Biochemist: A tryptophan sits in a loop near the start of our target, a cupin domain-containing protein from Phenylobacterium. How does the minibinder meet it?

The target: MIDWADRAWPGAVKPEWFAGQSEGRLAKPLGITQFGVNLVTLAPGAYSALRHWHAAEDEFVHVLSGELVLIDDHGEHVLTAGSSAGFPAGVANGHHLVNRSEAPATFLAVGSRRPGDEVVTYLDDEVGVVRK

The starting binder: GKLTFMEQYNLDAKVSKDGKTLYFSPVHKKDPSKNRILVLKLDKYGDPDFDDVVKALVEKVGFTEHQAELTAYVYFFDN

Folding the sequences together gives this model.
């Protein structure tokens, strides 16, 4: 059993978006460096992230419980337990998840890691393009 | 083109050999007088403390608290 740490968002950016998000990192404490695996719980109203897409890193989501809405450039898509979504690197499809239900929802987020080579495009007009 | 506040910087981060120290370098694209190297502690999982990052960006780089929180989230904590 590994030690899990939830992230706290003291004075969180856009509190209405990220209040009620908790995240347990699974891969990093096990010494895995080439990809991340995170267990994420979203309370009602919470968002997974700012809407974004990755130039160099793949992203995969699998819903474990509850109901989430995937918002992307093609619309809104309801995901429930057993649903998966994938966001290949370099595909300009700005995405994130939101819990619009009245109960918590939990998903696994898996992403490849390309430090020094990654560019993330955020649709947020305060952020824009970020090189990592 | 109009750059966001974050796009005005090239953000770079390097970790010490022992894994305990983060050197975070906001390098301003047009004004070298704004360049800073922030020195931050890393925990046993290799993460900086969110509040430490925010405080350093406000106090040393001159970001507003909102800009610092957004930068810290986007660069270090948005996975």
């Amino acid at each position: 059993m590994i030690d899990w740490a939830d992230r706290a968002w003291p004075g969180a950016v856009k509190p209405e978006w990220f209040a009620g998000q908790s995240e347990g990192r699974l891969a990093k404490p096990l010494g895995i460096t080439q990809f991340g695996v995170n267990l994420v719980t979203l309370a009602p109203g919470a968002y997974s992230a700012l809407r974004h897409w990755h130039a160099a890193e793949d992203e995969f989501v699998h819903v474990l419980s509850g109901e989430l809405v995937l918002i992307d450039d093609h619309g809104e898509h309801v995901l429930t337990a057993g649903s998966s979504a994938g966001f290949p690197a370099g595909v300009a499809n700005g995405h994130h998840l939101v819990n619009r239900s009245e109960a918590p929802a939990t998903f696994l987020a898996v992403g490849s890691r390309r430090p020094g080579d990654e560019v993330v495009t955020y649709l947020d007009d305060e952020v824009g393009v970020v090189r990592k | 083109g109009k750059l966001t506040f974050m796009e005005q910087y090239n953000l770079d981060a390097k970790v010490s050999k022992d894994g305990k120290t983060l050197y975070f370098s906001p390098v301003h694209k047009k004004d070298p007088s704004k360049n800073r190297i922030l020195v931050l502690k890393l925990d046993k999982y290799g993460d900086p403390d969110f509040d430490d990052v925010v405080k350093a960006l406000v106090e040393k780089v001159g970001f507003t608290e909102h800009q610092a929180e957004l930068t810290a989230y986007v660069y270090f904590f948005d996975n």

Structural biologist: Binder F77 lies against that residue, target W9. Elsewhere, the binder's N-terminal loop and second helix meet the target's E126–V127 loop, and binder D47 forms salt bridges with target R25 and K28. All structures and effects here are computed predictions, judged at the interface, rather than measurements.

Biochemist: Start with binder mutations M to F at position 6 and F to G at 77. Is binding up, down or flat?

Structural biologist: Predicted flat, so the parent sequence stays. F6 touches target V127 as methionine did. G77 gives up target W9, but the binder shifts and its E69 and Y73 find new contacts, perhaps compensating.

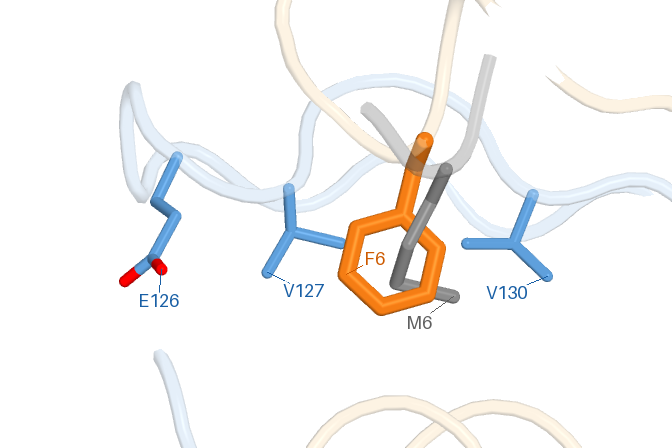
M to F at binder position 6, near target E126, V127 and V130, with old side chains gray, new ones orange and target residues blue. In every panel, a dashed line is a polar contact in that particular model; the description keeps to bonds found in a majority of the models.

Biochemist: Can I order M to S at 6 with L to N at 70 without losing binding?

Structural biologist: No, predicted binding drops sharply. Loop residue M6 and second-helix L70 both covered target V127, and the variant has no reliable placement. Polar replacements probably strip away that hydrophobic cover.

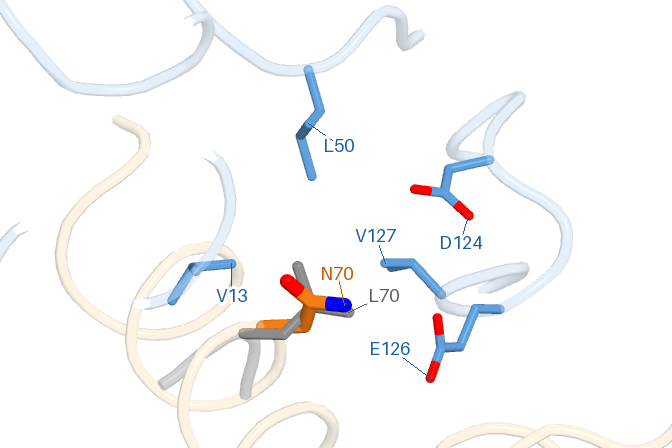
L to N at 70, near target V13, E126 and V127.

Biochemist: Does E to I at 7 with L to E at 70 bind more or less avidly?

Structural biologist: Far less avidly, by prediction, with no trustworthy docking. Binder E7 had hydrogen-bonded to the target's V129 backbone, which isoleucine's side chain cannot do. E70 may also clash in charge with target E126.

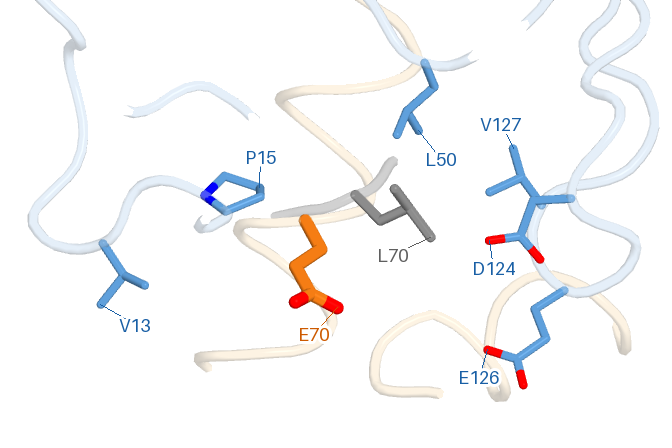
L to E at 70, near target D124, E126 and V127.

Biochemist: What do you expect from F to L at 50 with E to R at 69?

Structural biologist: Probably improved binding, and this becomes the parent sequence. Neither old residue had a consistent target contact. Now L50, in the first helix, rests against target W9, while R69, in the second, grazes W9, A12 and V13. Binder Y73 and F76 also gain hydrogen bonds. Fuller cover of the tryptophan may help, though neither mutation can be credited alone.

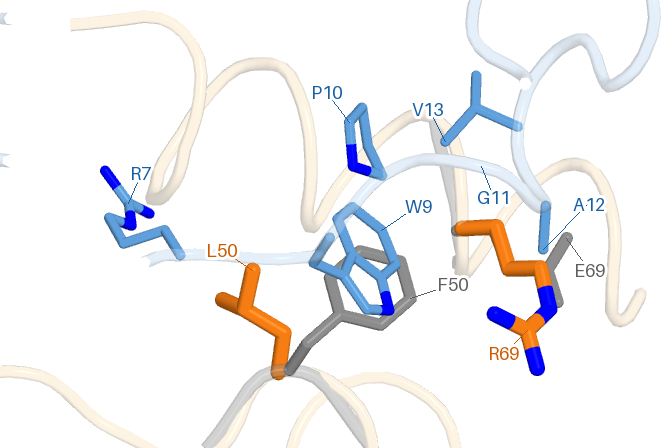
F to L at 50 and E to R at 69, near target W9, A12 and V13.

Biochemist: F to W at 5 with Y to F at 73: up, down or flat?

Structural biologist: Down, in the prediction. Either ring at 5 only brushes target E126. F73, in the second helix, keeps its hydrophobic neighbors but lacks the hydroxyl to bond with the target's L50 backbone, a plausible cost.

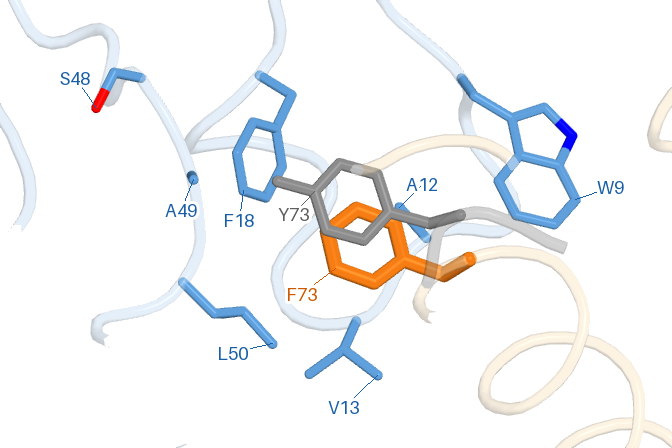
Y to F at 73, near target W9, F18 and L50.

Biochemist: Is D to E at 78 safe to order?

Structural biologist: No, binding is expected to fall. D78, just past the second helix, hydrogen-bonds to target Y122 and, through its backbone, K132. Glutamate trades both for a salt bridge with target R113, so reach seems to matter even with charge unchanged.

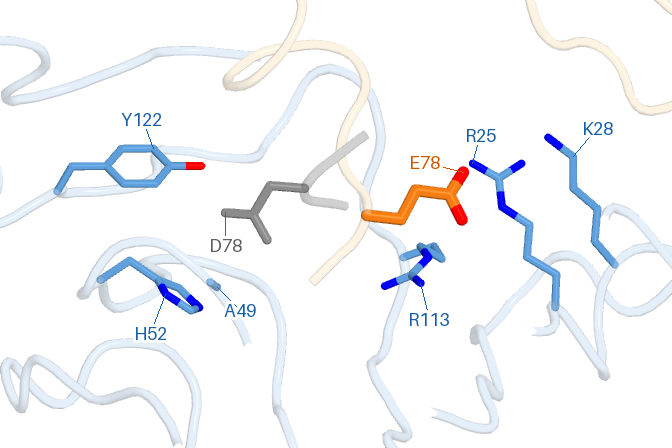
D to E at 78, near target R113 and Y122.

Biochemist: How avidly does D to R at 51 with Y to V at 73 bind, against the parent sequence?

Structural biologist: Less avidly, as modelled. First-helix D51 hydrogen-bonded to target W9, whereas arginine finds no lasting partner. Valine keeps W9 but loses target F18 and L50, probably being too short.

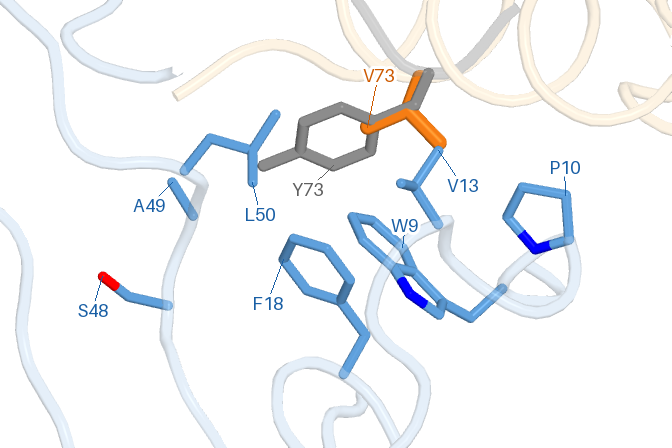
Y to V at 73, near target W9, F18 and L50.

Biochemist: What is expected of R to M at 69 with D to Q at 78?

Structural biologist: Probably diminished binding. M69 settles against target W9, replacing arginine's light contacts. Q78 bonds to target Y122 and H52 but loses the backbone link to K132. Reaching Y122 is apparently not enough, though either mutation could be responsible.

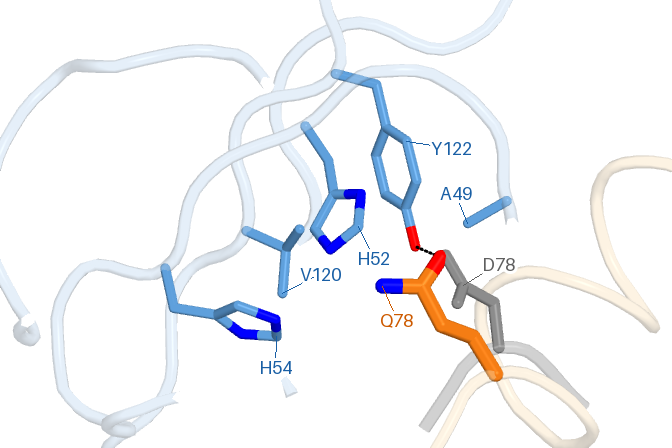
D to Q at 78, near target H52 and Y122.

Biochemist: Which way does binding go with D to H at 47 and D to Y at 78?

Structural biologist: Down, the prediction says. In its loop, H47 still hydrogen-bonds to target R25, but both salt bridges go. Y78 leaves target Y122 and K132 for H54 and E57. The new contacts seem a poor exchange.

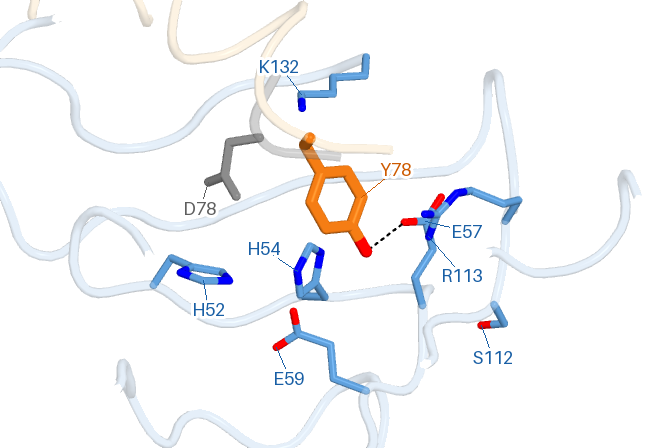
D to Y at 78, near target H54 and E57.

Biochemist: Could I safely order D to N at 51 with F to Y at 76?

Structural biologist: No, modelled binding drops. N51 loses the hydrogen bond to target W9 and only skims P10. Second-helix Y76 leans on target R7 and W9 but loses its backbone bond to R7, and binder F77 leaves both, perhaps displaced.

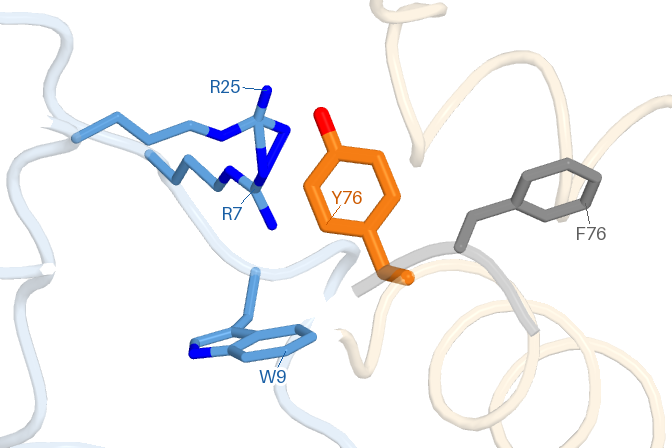
F to Y at 76, near target R7 and W9.

Biochemist: More or less avid with T to S at 4 and E to S at 7?

Structural biologist: Predicted to be less avid. S4 keeps threonine's hydrogen bonds to the target's E126 and V127 backbone but loses the snug contact, plausibly for lack of a methyl group. S7 no longer reaches target G128 or V129.

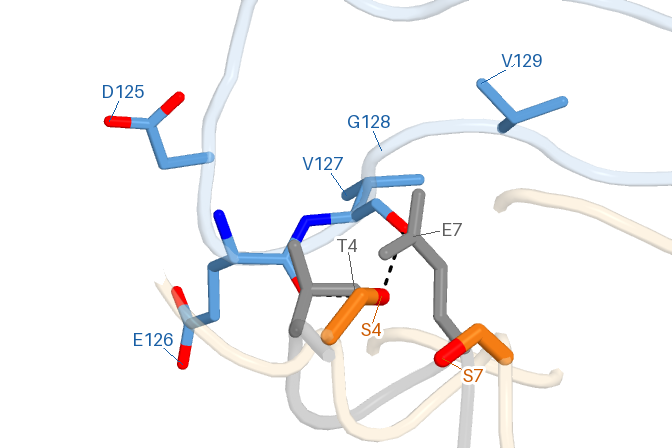
T to S at 4 and E to S at 7, along target D125 to V129.

Biochemist: What outcome is expected for Y to M at 73 with D to L at 78?

Structural biologist: Probably weaker binding. Of tyrosine's partners, M73 keeps only target F18. L78 turns to target F18 and L50, abandoning Y122 and K132. Hydrophobic contact apparently cannot replace the lost hydrogen bonds.

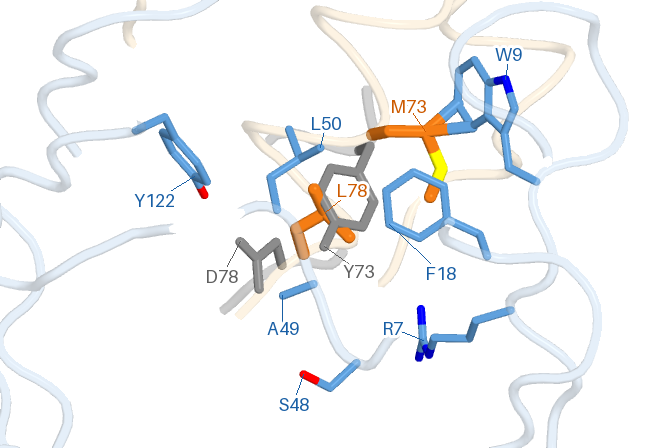
Y to M at 73 and D to L at 78, near target F18, L50 and Y122.

Biochemist: Up, down or flat for E to K at 7 with L to R at 70?

Structural biologist: Far down in the prediction, with no dependable bound arrangement. L70 had nestled against target V13, E126 and V127, and E7 had held the V129 backbone. Neutral polar, acidic and basic replacements at 70 have all fared badly, suggesting a need for a hydrophobic side chain, though each came with another mutation.

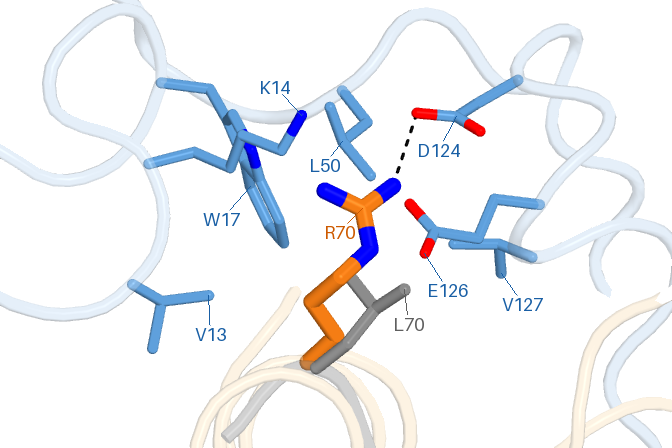
L to R at 70, near target V13, E126 and V127.

Biochemist: Can I order D to Q at 47 without worry?

Structural biologist: No, computed binding weakens. Glutamine makes only glancing contact with target R25, and the salt bridges to R25 and K28 disappear. As with histidine, the missing negative charge is the likely reason.

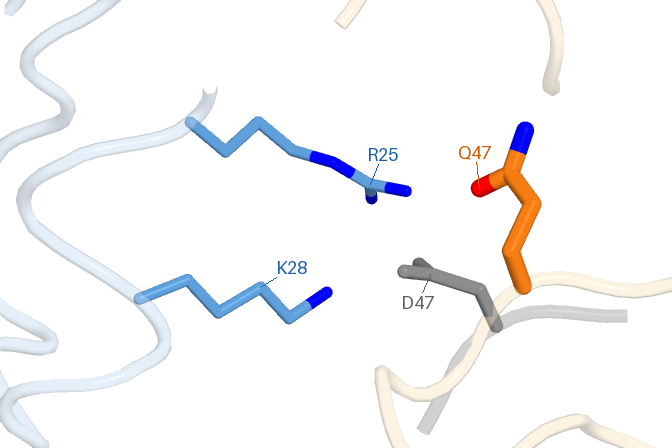
D to Q at 47, near target R25 and K28.

Biochemist: Is P to V at 26 with F to Y at 77 more or less avid?

Structural biologist: More avid by prediction, making it the new parent sequence. Strand position 26 has no regular target contact either way. At the second helix's end, Y77 keeps target W9 and trades R7 for A5 and P10. That broader spread over the tryptophan's surroundings may help, but an indirect effect of valine is possible.

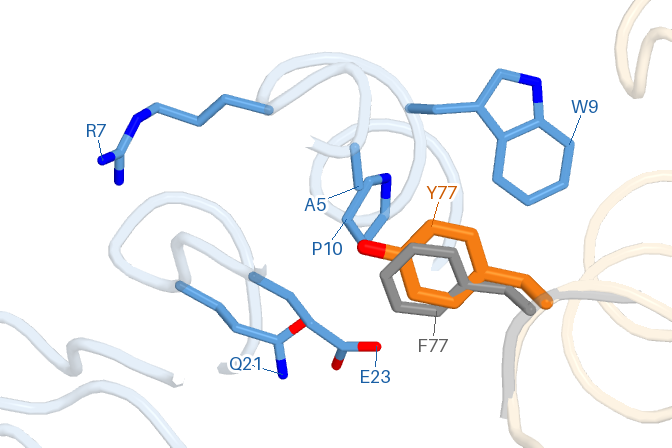
F to Y at 77, near target A5, W9 and P10.

Biochemist: What do you expect of Y to I at 75?

Structural biologist: Probably improved binding, so it is carried forward. Second-helix Y75 rested against target K132, while isoleucine just grazes V130, and contacts from binder Y73 and N79 are lost. The contacts do not explain this gain.

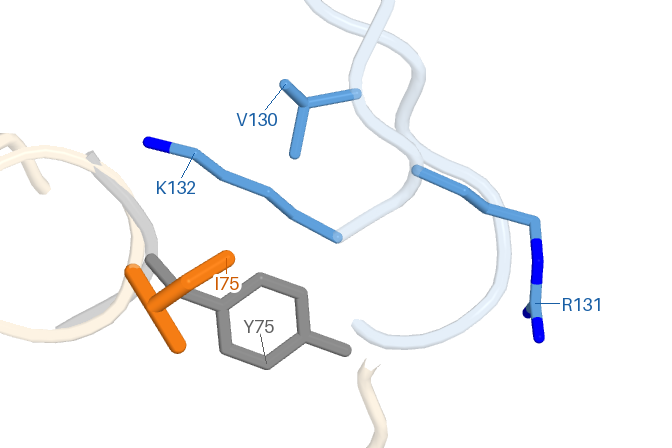
Y to I at 75, near target V130 and K132.

Biochemist: Which design is best overall?

Structural biologist: That variant, predicted to bind far better than the start, with a confidently modelled interface. It carries V26, L50, R69, I75 and Y77.

Its sequence: GKLTFMEQYNLDAKVSKDGKTLYFSVVHKKDPSKNRILVLKLDKYGDPDLDDVVKALVEKVGFTEHQARLTAYVIFYDN

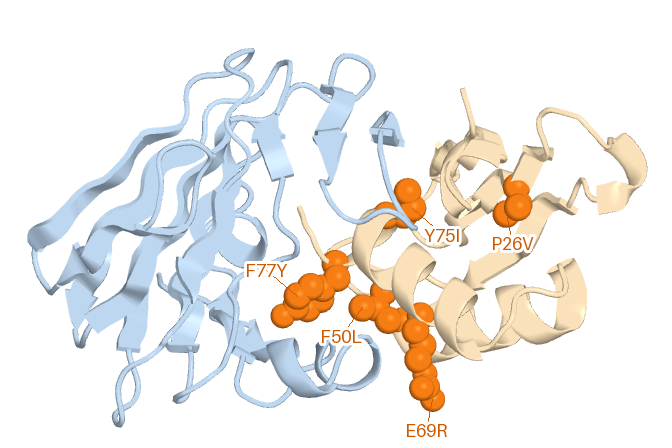
The final complex, target pale blue and binder pale orange, with side chains that differ from the start as orange spheres.

Biochemist: So what does this target want from a binder?

Structural biologist: The predictions favor surrounding target W9 with binder L50, a hydrogen bond from D51, and Y77, which in the final model also bonds to target Q21 and the R7 backbone. Nearby, R69 lies against target A12 and V13, and Y73 offers a ring to target F18 and a hydroxyl to the L50 backbone. Along target E126 to V129, they favor binder T4, E7 and hydrophobic residues at 6 and 70. They favor aspartate at 47, facing target R25 and K28, aspartate at 78, facing Y122, and isoleucine over tyrosine at 75.

Many of these preferences rest on paired mutations, but the predictions argue against removing the charge at 47, lengthening 78, losing the tyrosine at 73 and, above all, putting a polar or charged side chain at 70.